Scientist: The target is a dienelactone hydrolase domain-containing protein from Streptomyces: MSNLVSVSGRWMRLSEGPDVYVATPSERAPVATVVVGMELFGVTPWVQKVCERLAAAGYAAVAPDFYWRQARRADLGYDDHGRKEGFRLLGHLTREGVVADTEAALSAGVALGAGPARAFIGFSLGGHLGILAATRLRLDTVISCYGGWTLDGGIPLAEPEPPLTPMGAAAIAQHNTMLLGIVGGQDFLISADEWQRLGQRLQQAGVRHELIDYPQAEHGFLCEDRPQSHDVKASDAAWQQMLKALAQLPHGG

The starting binder is a nanobody, numbered sequentially along its chain: EVQLVESGGGLVQPGGSLRLSCAASGFELELYLMYWVRQAPGKGLEWVSEITLFSHRTKYADSVEGRFTISRDNAKNTLYLQMNSLRPEDTAVYYCAKNDGLFSRKAPYSFSRGQGTLVTVSS

Predicted starting complex, target first:
Amino acid sequence: MSNLVSVSGRWMRLSEGPDVYVATPSERAPVATVVVGMELFGVTPWVQKVCERLAAAGYAAVAPDFYWRQARRADLGYDDHGRKEGFRLLGHLTREGVVADTEAALSAGVALGAGPARAFIGFSLGGHLGILAATRLRLDTVISCYGGWTLDGGIPLAEPEPPLTPMGAAAIAQHNTMLLGIVGGQDFLISADEWQRLGQRLQQAGVRHELIDYPQAEHGFLCEDRPQSHDVKASDAAWQQMLKALAQLPHGG
Amino acid sequence: EVQLVESGGGLVQPGGSLRLSCAASGFELELYLMYWVRQAPGKGLEWVSEITLFSHRTKYADSVEGRFTISRDNAKNTLYLQMNSLRPEDTAVYYCAKNDGLFSRKAPYSFSRGQGTLVTVSS
């Protein structure tokens, strides 16, 4: 039987900022702050479970409601209506807003007693947001799970230019960030070409990184609440790698 | 309601070209993974080409790569397949299809398609 520690999170209202979903360890101070980047659908129950899992592993998990300027605590359905509304909300995000909300989430983690190390784990949209944040903020570790449009335009947030320009990658390297990229080999939103070019950009800029491809997995394969996309074996393997990367904080470099 | 209407098929000689159109209604075409698939006489459905959300990232079956080009016009909500250097083996009913699987290809019942347009490649 697994040794499960029950950790419940809660919503926290930040003054003049996003609501954040927070979860912290029950019996000790959090080792570090982990900002959790939501999917298109918002800080859903699945994103909340991710926060709780990270808290059980000893971190202050903080998921900001990045959509808060348009709709607080959006929890969109995994259907056509939720897709349409999610893309509408995405269209209102700004790079400045994403950076500000990430900084607010990091500050909330410190206020909850976390040590000084700073990490970001993001899923889909949140994977893009984590890389964007890393170009502007010093983060010790960024984990991007199937985050796309970081090298090419195509979504509103990647205009006029995507976050991972040569200058953006150089900033990540200057911050001494360790970047873990995770993708499914069957992901149609993130082509093999984009993935290869991502690796080339990170290598050329001197970013410490590891890129992992799960050959049979599709986009969103970590999300247990979407059984059509979820891949149990790949998800379990990816979680082992993510926790291994976090265990190297604050020296995750 | 979701509707997809293919057009532009016809009879063409080997080496010729056709452009297929797919008029979409009931949804914003650019928000979905879109496909062209085809069914040759007596055969099952064959995936031909796809174009992903927002971007112009495309993928093609080996049998058509270099000859076919998928594209879309978001203002007209229309998907296209430009078919060049056509071969007798390209003879099929061509369908455009919308992925219904919320960013996944794994659901065999997770796409909608039109009634198709016939392409015949013959001397």

How does it sit?

Colleague: Its CDR3 loop sets Leu102 and Phe103 against the target's Phe41 and nearby residues, while Ser104 hydrogen-bonds to target Glu218. CDR1 meets the target's helical stretch from Asp80 to Phe87, and CDR2 lies against target Phe87, Phe188 and Leu189. However plausible, all these structures and binding effects are computed, not measured.

Scientist: In what direction, if any, would mutating the binder's Glu28 to Asp move binding?

Colleague: Predicted binding stays about where it is, so Glu28 remains. The shorter side chain loses the salt bridge to the target's Lys84, while binder Gly101 gains a backbone hydrogen bond to target Arg83. The bridge may be dispensable, or the changes may offset each other.

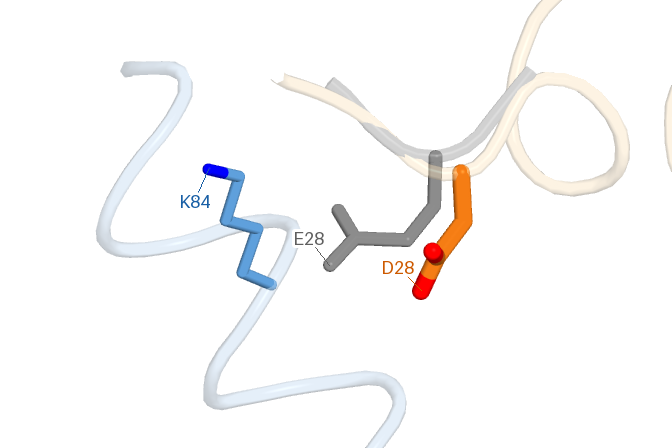
Glu28 to Asp near target Lys84, with the old side chain gray, the new one orange and target residues blue. These views use one predicted model apiece and draw its polar contacts as dashes; the description keeps to bonds found in a majority of the models.

Scientist: Does Ser110 to Gly, in CDR3, make this binder stickier?

Colleague: Yes, it is predicted to be stickier, and this variant becomes the working design. Neither residue keeps a steady hold on the target, and some contacts elsewhere disappear, including binder Lys98's salt bridge to target Asp80. The contacts don't explain the gain.

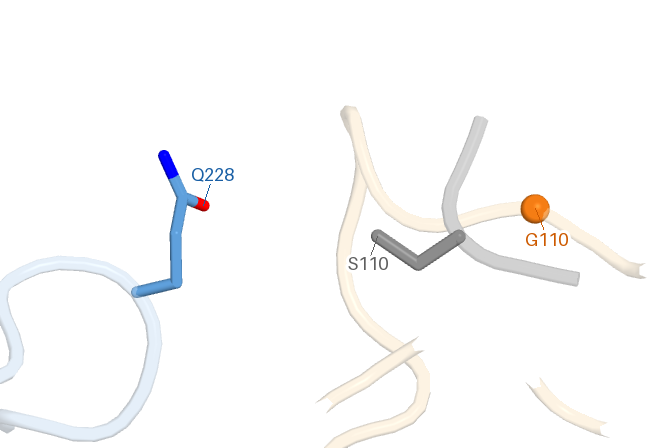
Ser110 to Gly, shown with target Gln228.

Scientist: Might the Ser104 to Gly variant bind more poorly?

Colleague: Yes, far poorer binding is expected. Glycine removes the side chain that hydrogen-bonds to the target's Glu218, and no reliable bound arrangement emerges. Lost contact or a floppier loop could be responsible.

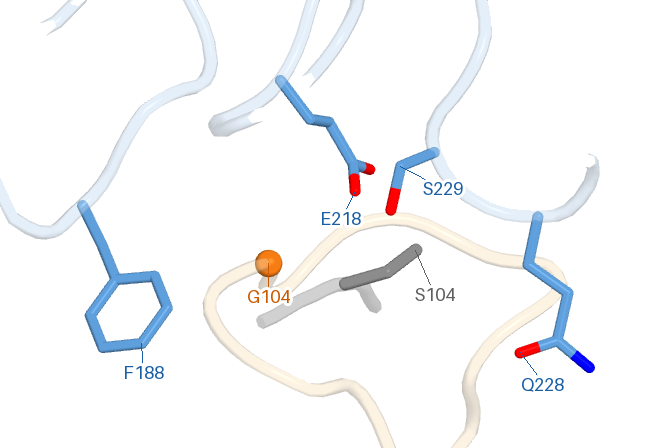
Ser104 to Gly near target Phe188, Glu218 and Ser229.

Scientist: Does Phe54 to Met, in CDR2, tend to improve or spoil binding?

Colleague: It improves predicted binding and joins the working design. Phenylalanine rests against the target's Phe87; methionine keeps that contact and also reaches target Trp149, adding packing and a backbone hydrogen bond. A flexible nonpolar chain may fit between these aromatics better than a rigid ring.

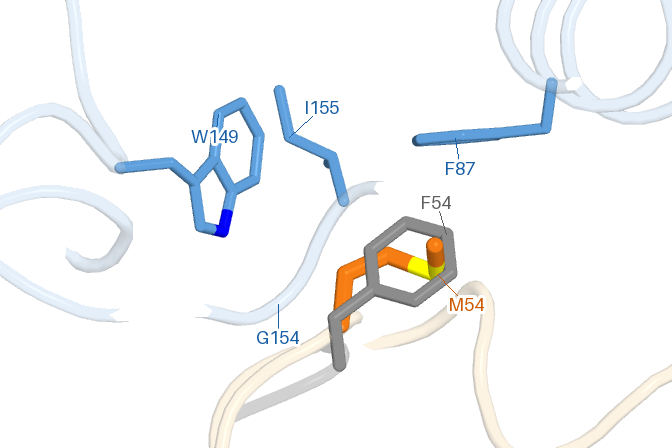
Phe54 to Met among target Phe87, Trp149 and Ile155.

Scientist: Which way, if any, would Phe103 to Ile move binding?

Colleague: Sharply downward, in the prediction. The ring nestles against the target's Phe41, Leu189 and His219, whereas the isoleucine variant cannot be placed with confidence. Being nonpolar seems insufficient; size and flatness probably matter too.

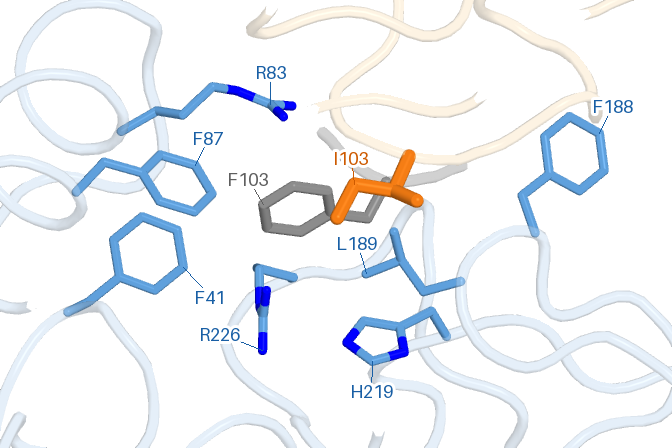
Phe103 to Ile among target Phe41, Leu189 and His219.

Scientist: Does Leu102 to Thr make the binder stickier?

Colleague: No, it is modelled as much less sticky. Leucine lies against the target's Phe41, Tyr78 and Arg83, and with threonine no convincing complex forms. A shorter, polar side chain probably suits this largely aromatic patch poorly.

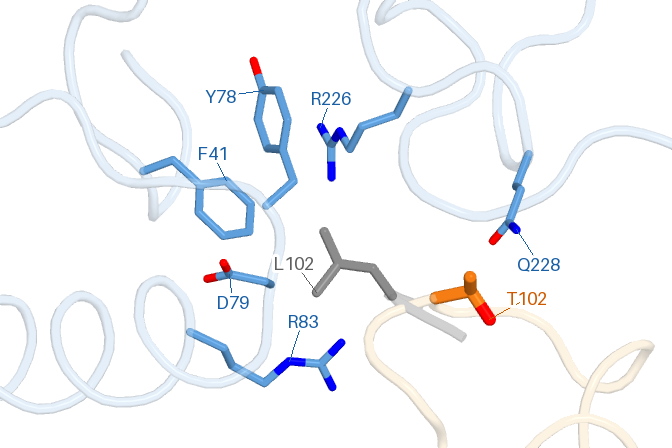
Leu102 to Thr beside target Phe41, Tyr78 and Arg83.

Scientist: Might Met54 to Gly be expected to weaken binding?

Colleague: Yes, poorer binding is expected. Glycine only grazes the target's Trp149, Gly153 and Gly154, giving up methionine's packing against target Phe87 and Trp149 and its backbone hydrogen bond. The side chain may help position the backbone for that bond.

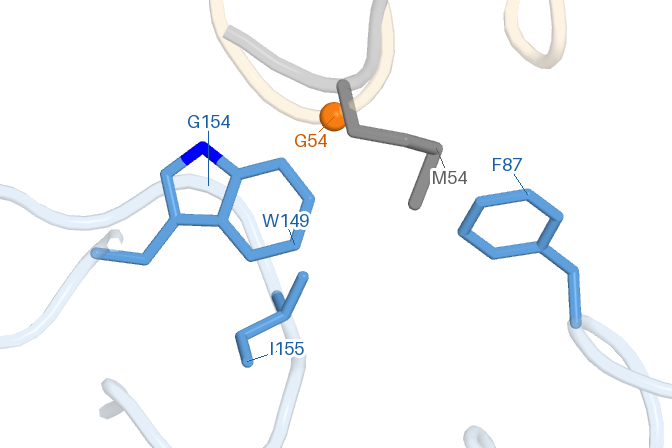
Met54 to Gly near target Phe87, Trp149 and Gly154.

Scientist: With Met54 now in place, does Ser104 to Gly improve or spoil binding?

Colleague: It spoils predicted binding. This time there is a bound arrangement to inspect: the hydrogen bond to the target's Glu218 is gone, and glycine merely brushes that residue and target Phe188. The position seems to need a side chain.

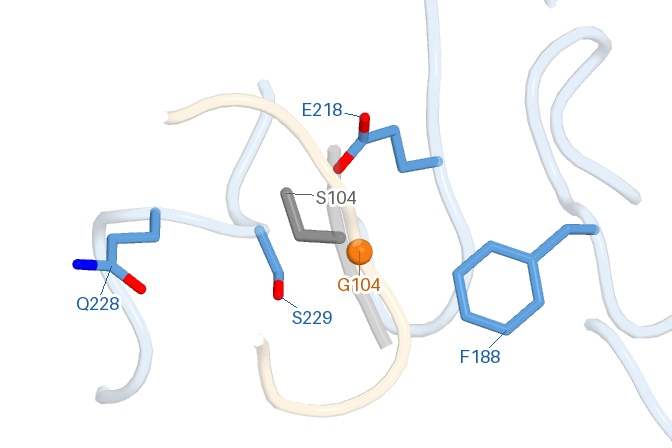
Ser104 to Gly, shown with target Phe188, Glu218 and Gln228.

Scientist: In what direction would Leu53 to Tyr together with Lys106 to His move binding?

Colleague: Steeply downward, as computed. In the working design, Leu53 in CDR2 contacts the target's Phe87, Phe188 and Leu189, and Lys106 in CDR3 lies along target Glu218. The variant has no dependable placement. Tyrosine might crowd the nonpolar patch, but neither mutation can be blamed alone.

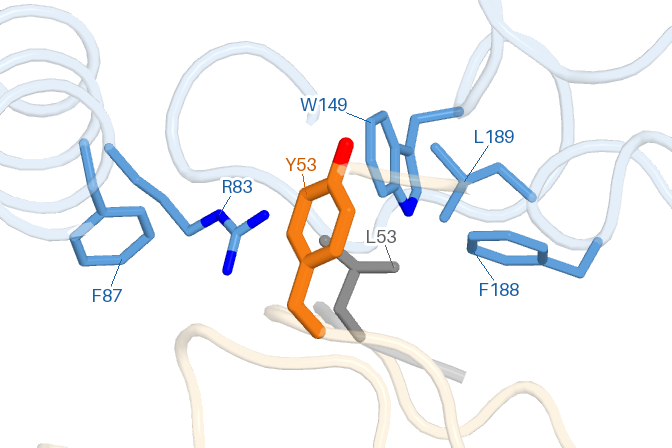
Leu53 to Tyr among target Phe87, Phe188 and Leu189.

Scientist: Does Gly101 to Leu, in CDR3, make the binder stickier?

Colleague: No, it is predicted to be far less sticky. The backbone hydrogen bond to the target's Arg83 survives, but binder Met54 loses its bond to target Trp149. Perhaps the loop needs glycine's compactness or backbone freedom to seat the binder.

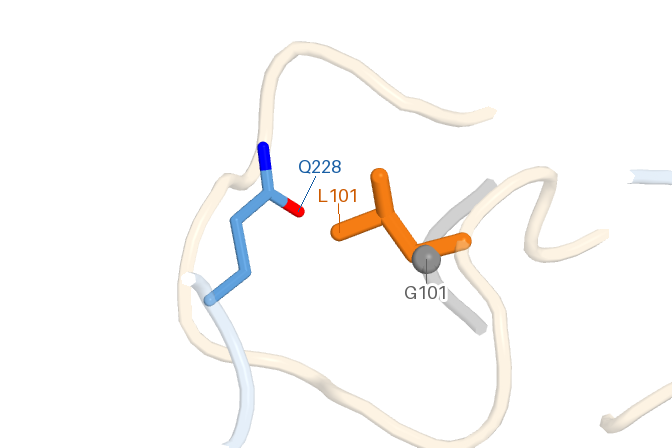
Gly101 to Leu, shown with target Gln228.

Scientist: Might the Lys106 to Tyr variant bind more poorly?

Colleague: Yes, much poorer binding is expected. Lysine rests against the target's Glu218, while tyrosine only skims it and target Gln186. Binder Met54 again loses its hydrogen bond to target Trp149. A flexible, positive side chain plausibly suits the acidic neighbour better.

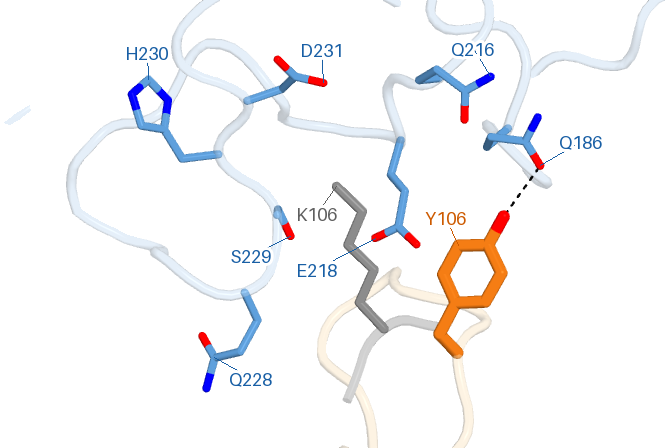
Lys106 to Tyr near target Gln186 and Glu218.

Scientist: Does pairing Thr52 to Val with Ser104 to Val improve or spoil binding?

Colleague: It improves predicted binding, and both enter the working design. Position 52, in CDR2, makes only glancing contact either way. Val104 trades serine's hydrogen bond for packing against the target's Glu218 and Ser229. Binder Phe103 also gains contact with target Leu40 and Arg83, and binder Arg57 with target Ser191. Filling space at 104 may matter more than hydrogen bonding, though neither mutation can take sole credit.

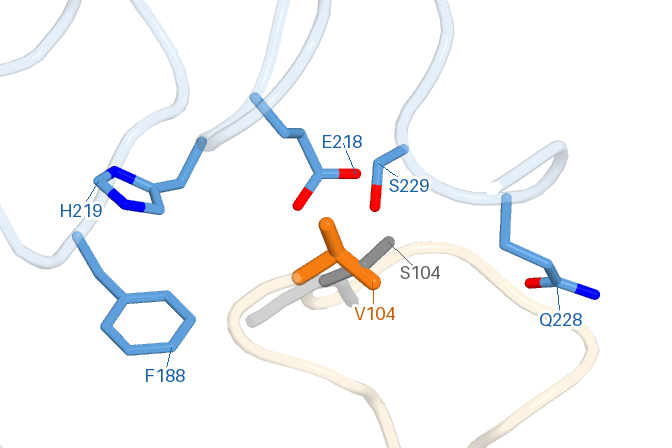
Ser104 to Val beside target Glu218 and Ser229.

Scientist: Which way, if any, would Tyr32 to Phe, in CDR1, move binding?

Colleague: Neither way; predicted binding is about level, so Tyr32 stays. Removing the hydroxyl costs a hydrogen bond to the target's Asp80, but the ring still leans on that residue and target Arg83. The packing seems to be what counts.

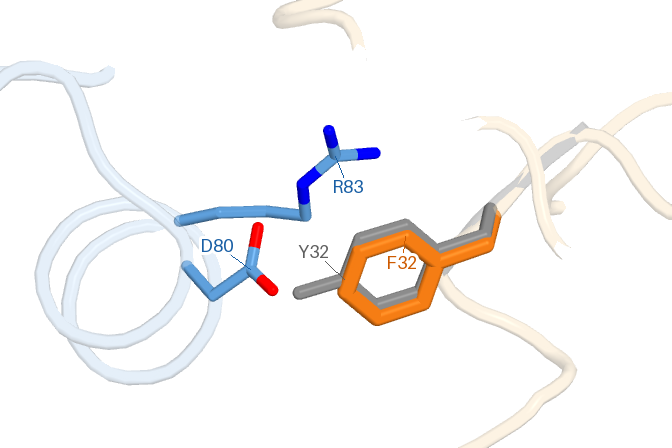
Tyr32 to Phe beside target Asp80 and Arg83.

Scientist: Do Leu31 to Val and Gly101 to Trp together make the binder stickier?

Colleague: No, far less sticky, by prediction. Both positions keep their backbone bonds to the target's Arg83. Val31, in CDR1, shifts some packing from target Lys84 to Arg83. Trp101 meets target Gln228, which binder Tyr109 stops touching, and binder Lys106 loses its backbone bond to target Glu218. Bulk at 101 may disturb CDR3, consistent with the leucine variant, but Val31 could contribute.

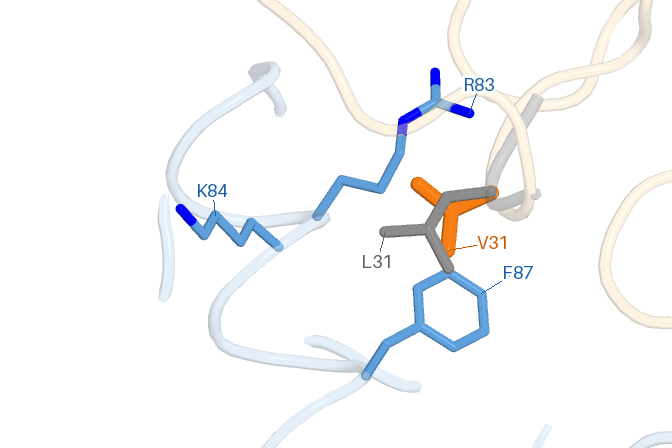
Leu31 to Val near target Arg83, Lys84 and Phe87.

Scientist: Might Leu33 to Trp, in CDR1, weaken binding?

Colleague: Yes, far weaker binding is expected. Leucine sits against the target's Phe188, and with tryptophan the binder finds no trustworthy fit. The double ring is probably too large for the space.

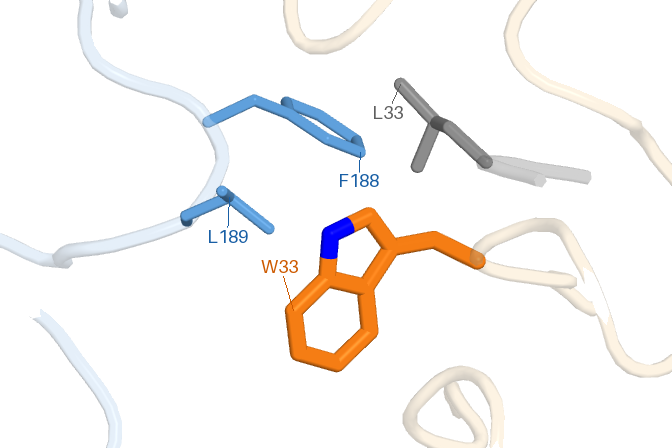
Leu33 to Trp beside target Phe188 and Leu189.

Scientist: Does Tyr109 to Asp, in CDR3, tend to improve or spoil binding?

Colleague: It seems to do neither in the prediction, so Tyr109 remains. Aspartate gives up tyrosine's contact with the target's Gln228 and makes no lasting replacement, suggesting that contact contributes little.

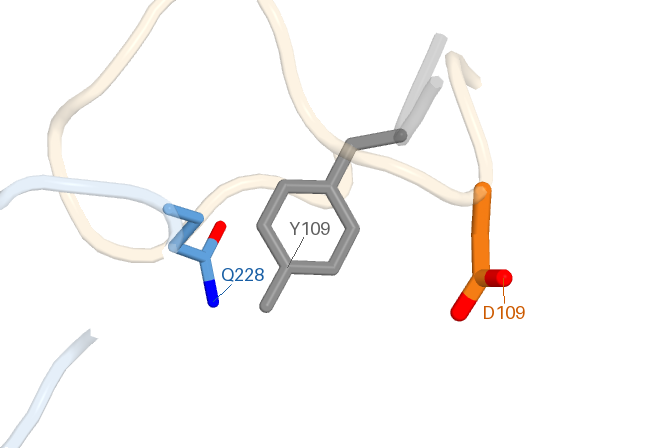
Tyr109 to Asp near target Gln228.

Scientist: In what direction would Arg57 to Asn plus Phe103 to Val move binding?

Colleague: Far downward, as modelled, with no credible bound arrangement. Arg57, in CDR2, hydrogen-bonds to the target's backbone at Phe188 and Leu189, and binder Phe103 is surrounded by target Leu40, Phe41, Arg83, Phe87, Leu189 and His219. Both replacements are shorter. Losing the ring could suffice, given the isoleucine variant, but Asn57's share is unknown.

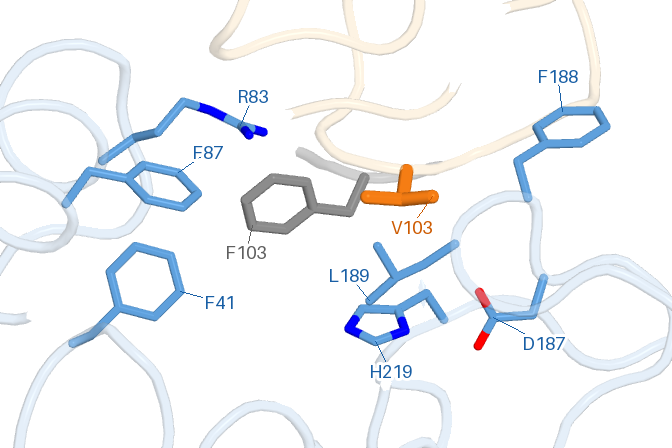
Phe103 to Val among target Phe41, Phe87, Leu189 and His219.

Scientist: Which design comes out best overall?

Colleague: The one carrying Ser110 to Gly, Phe54 to Met, Thr52 to Val and Ser104 to Val. It is predicted to bind far better than the start, with a confidently modelled interface. Its sequence is: EVQLVESGGGLVQPGGSLRLSCAASGFELELYLMYWVRQAPGKGLEWVSEIVLMSHRTKYADSVEGRFTISRDNAKNTLYLQMNSLRPEDTAVYYCAKNDGLFVRKAPYGFSRGQGTLVTVSS

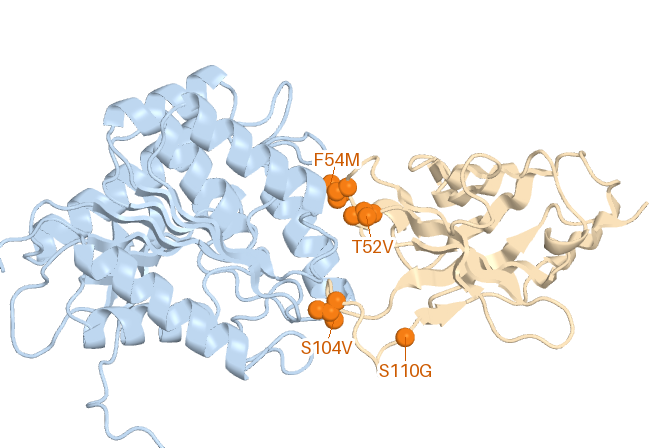
The final complex, with the target pale blue, the binder pale orange and side chains that differ from the start as orange spheres.

Scientist: What does this target want from a binder?

Colleague: The predictions favor a nonpolar CDR3 core: an aromatic ring at 103 among the target's Phe41, Leu189 and His219, and leucine at 102 against target Phe41 and Tyr78. Beside target Glu218, they favor lysine at 106 and a small side chain at 104, with valine doing best when paired with Val52. Flexible methionine at 54 reaches target Trp149, while leucines at 33 and 53 cover target Phe188, Phe87 and Leu189. Glycine is favored at 101 and, for unclear reasons, at 110.

They disfavor shrinking binder positions 102 or 103, stripping 54 or 104 to glycine, and putting bulky replacements at 33, 101 or 106. The binder's Glu28 salt bridge, Tyr32 hydroxyl and Tyr109 ring each appear dispensable.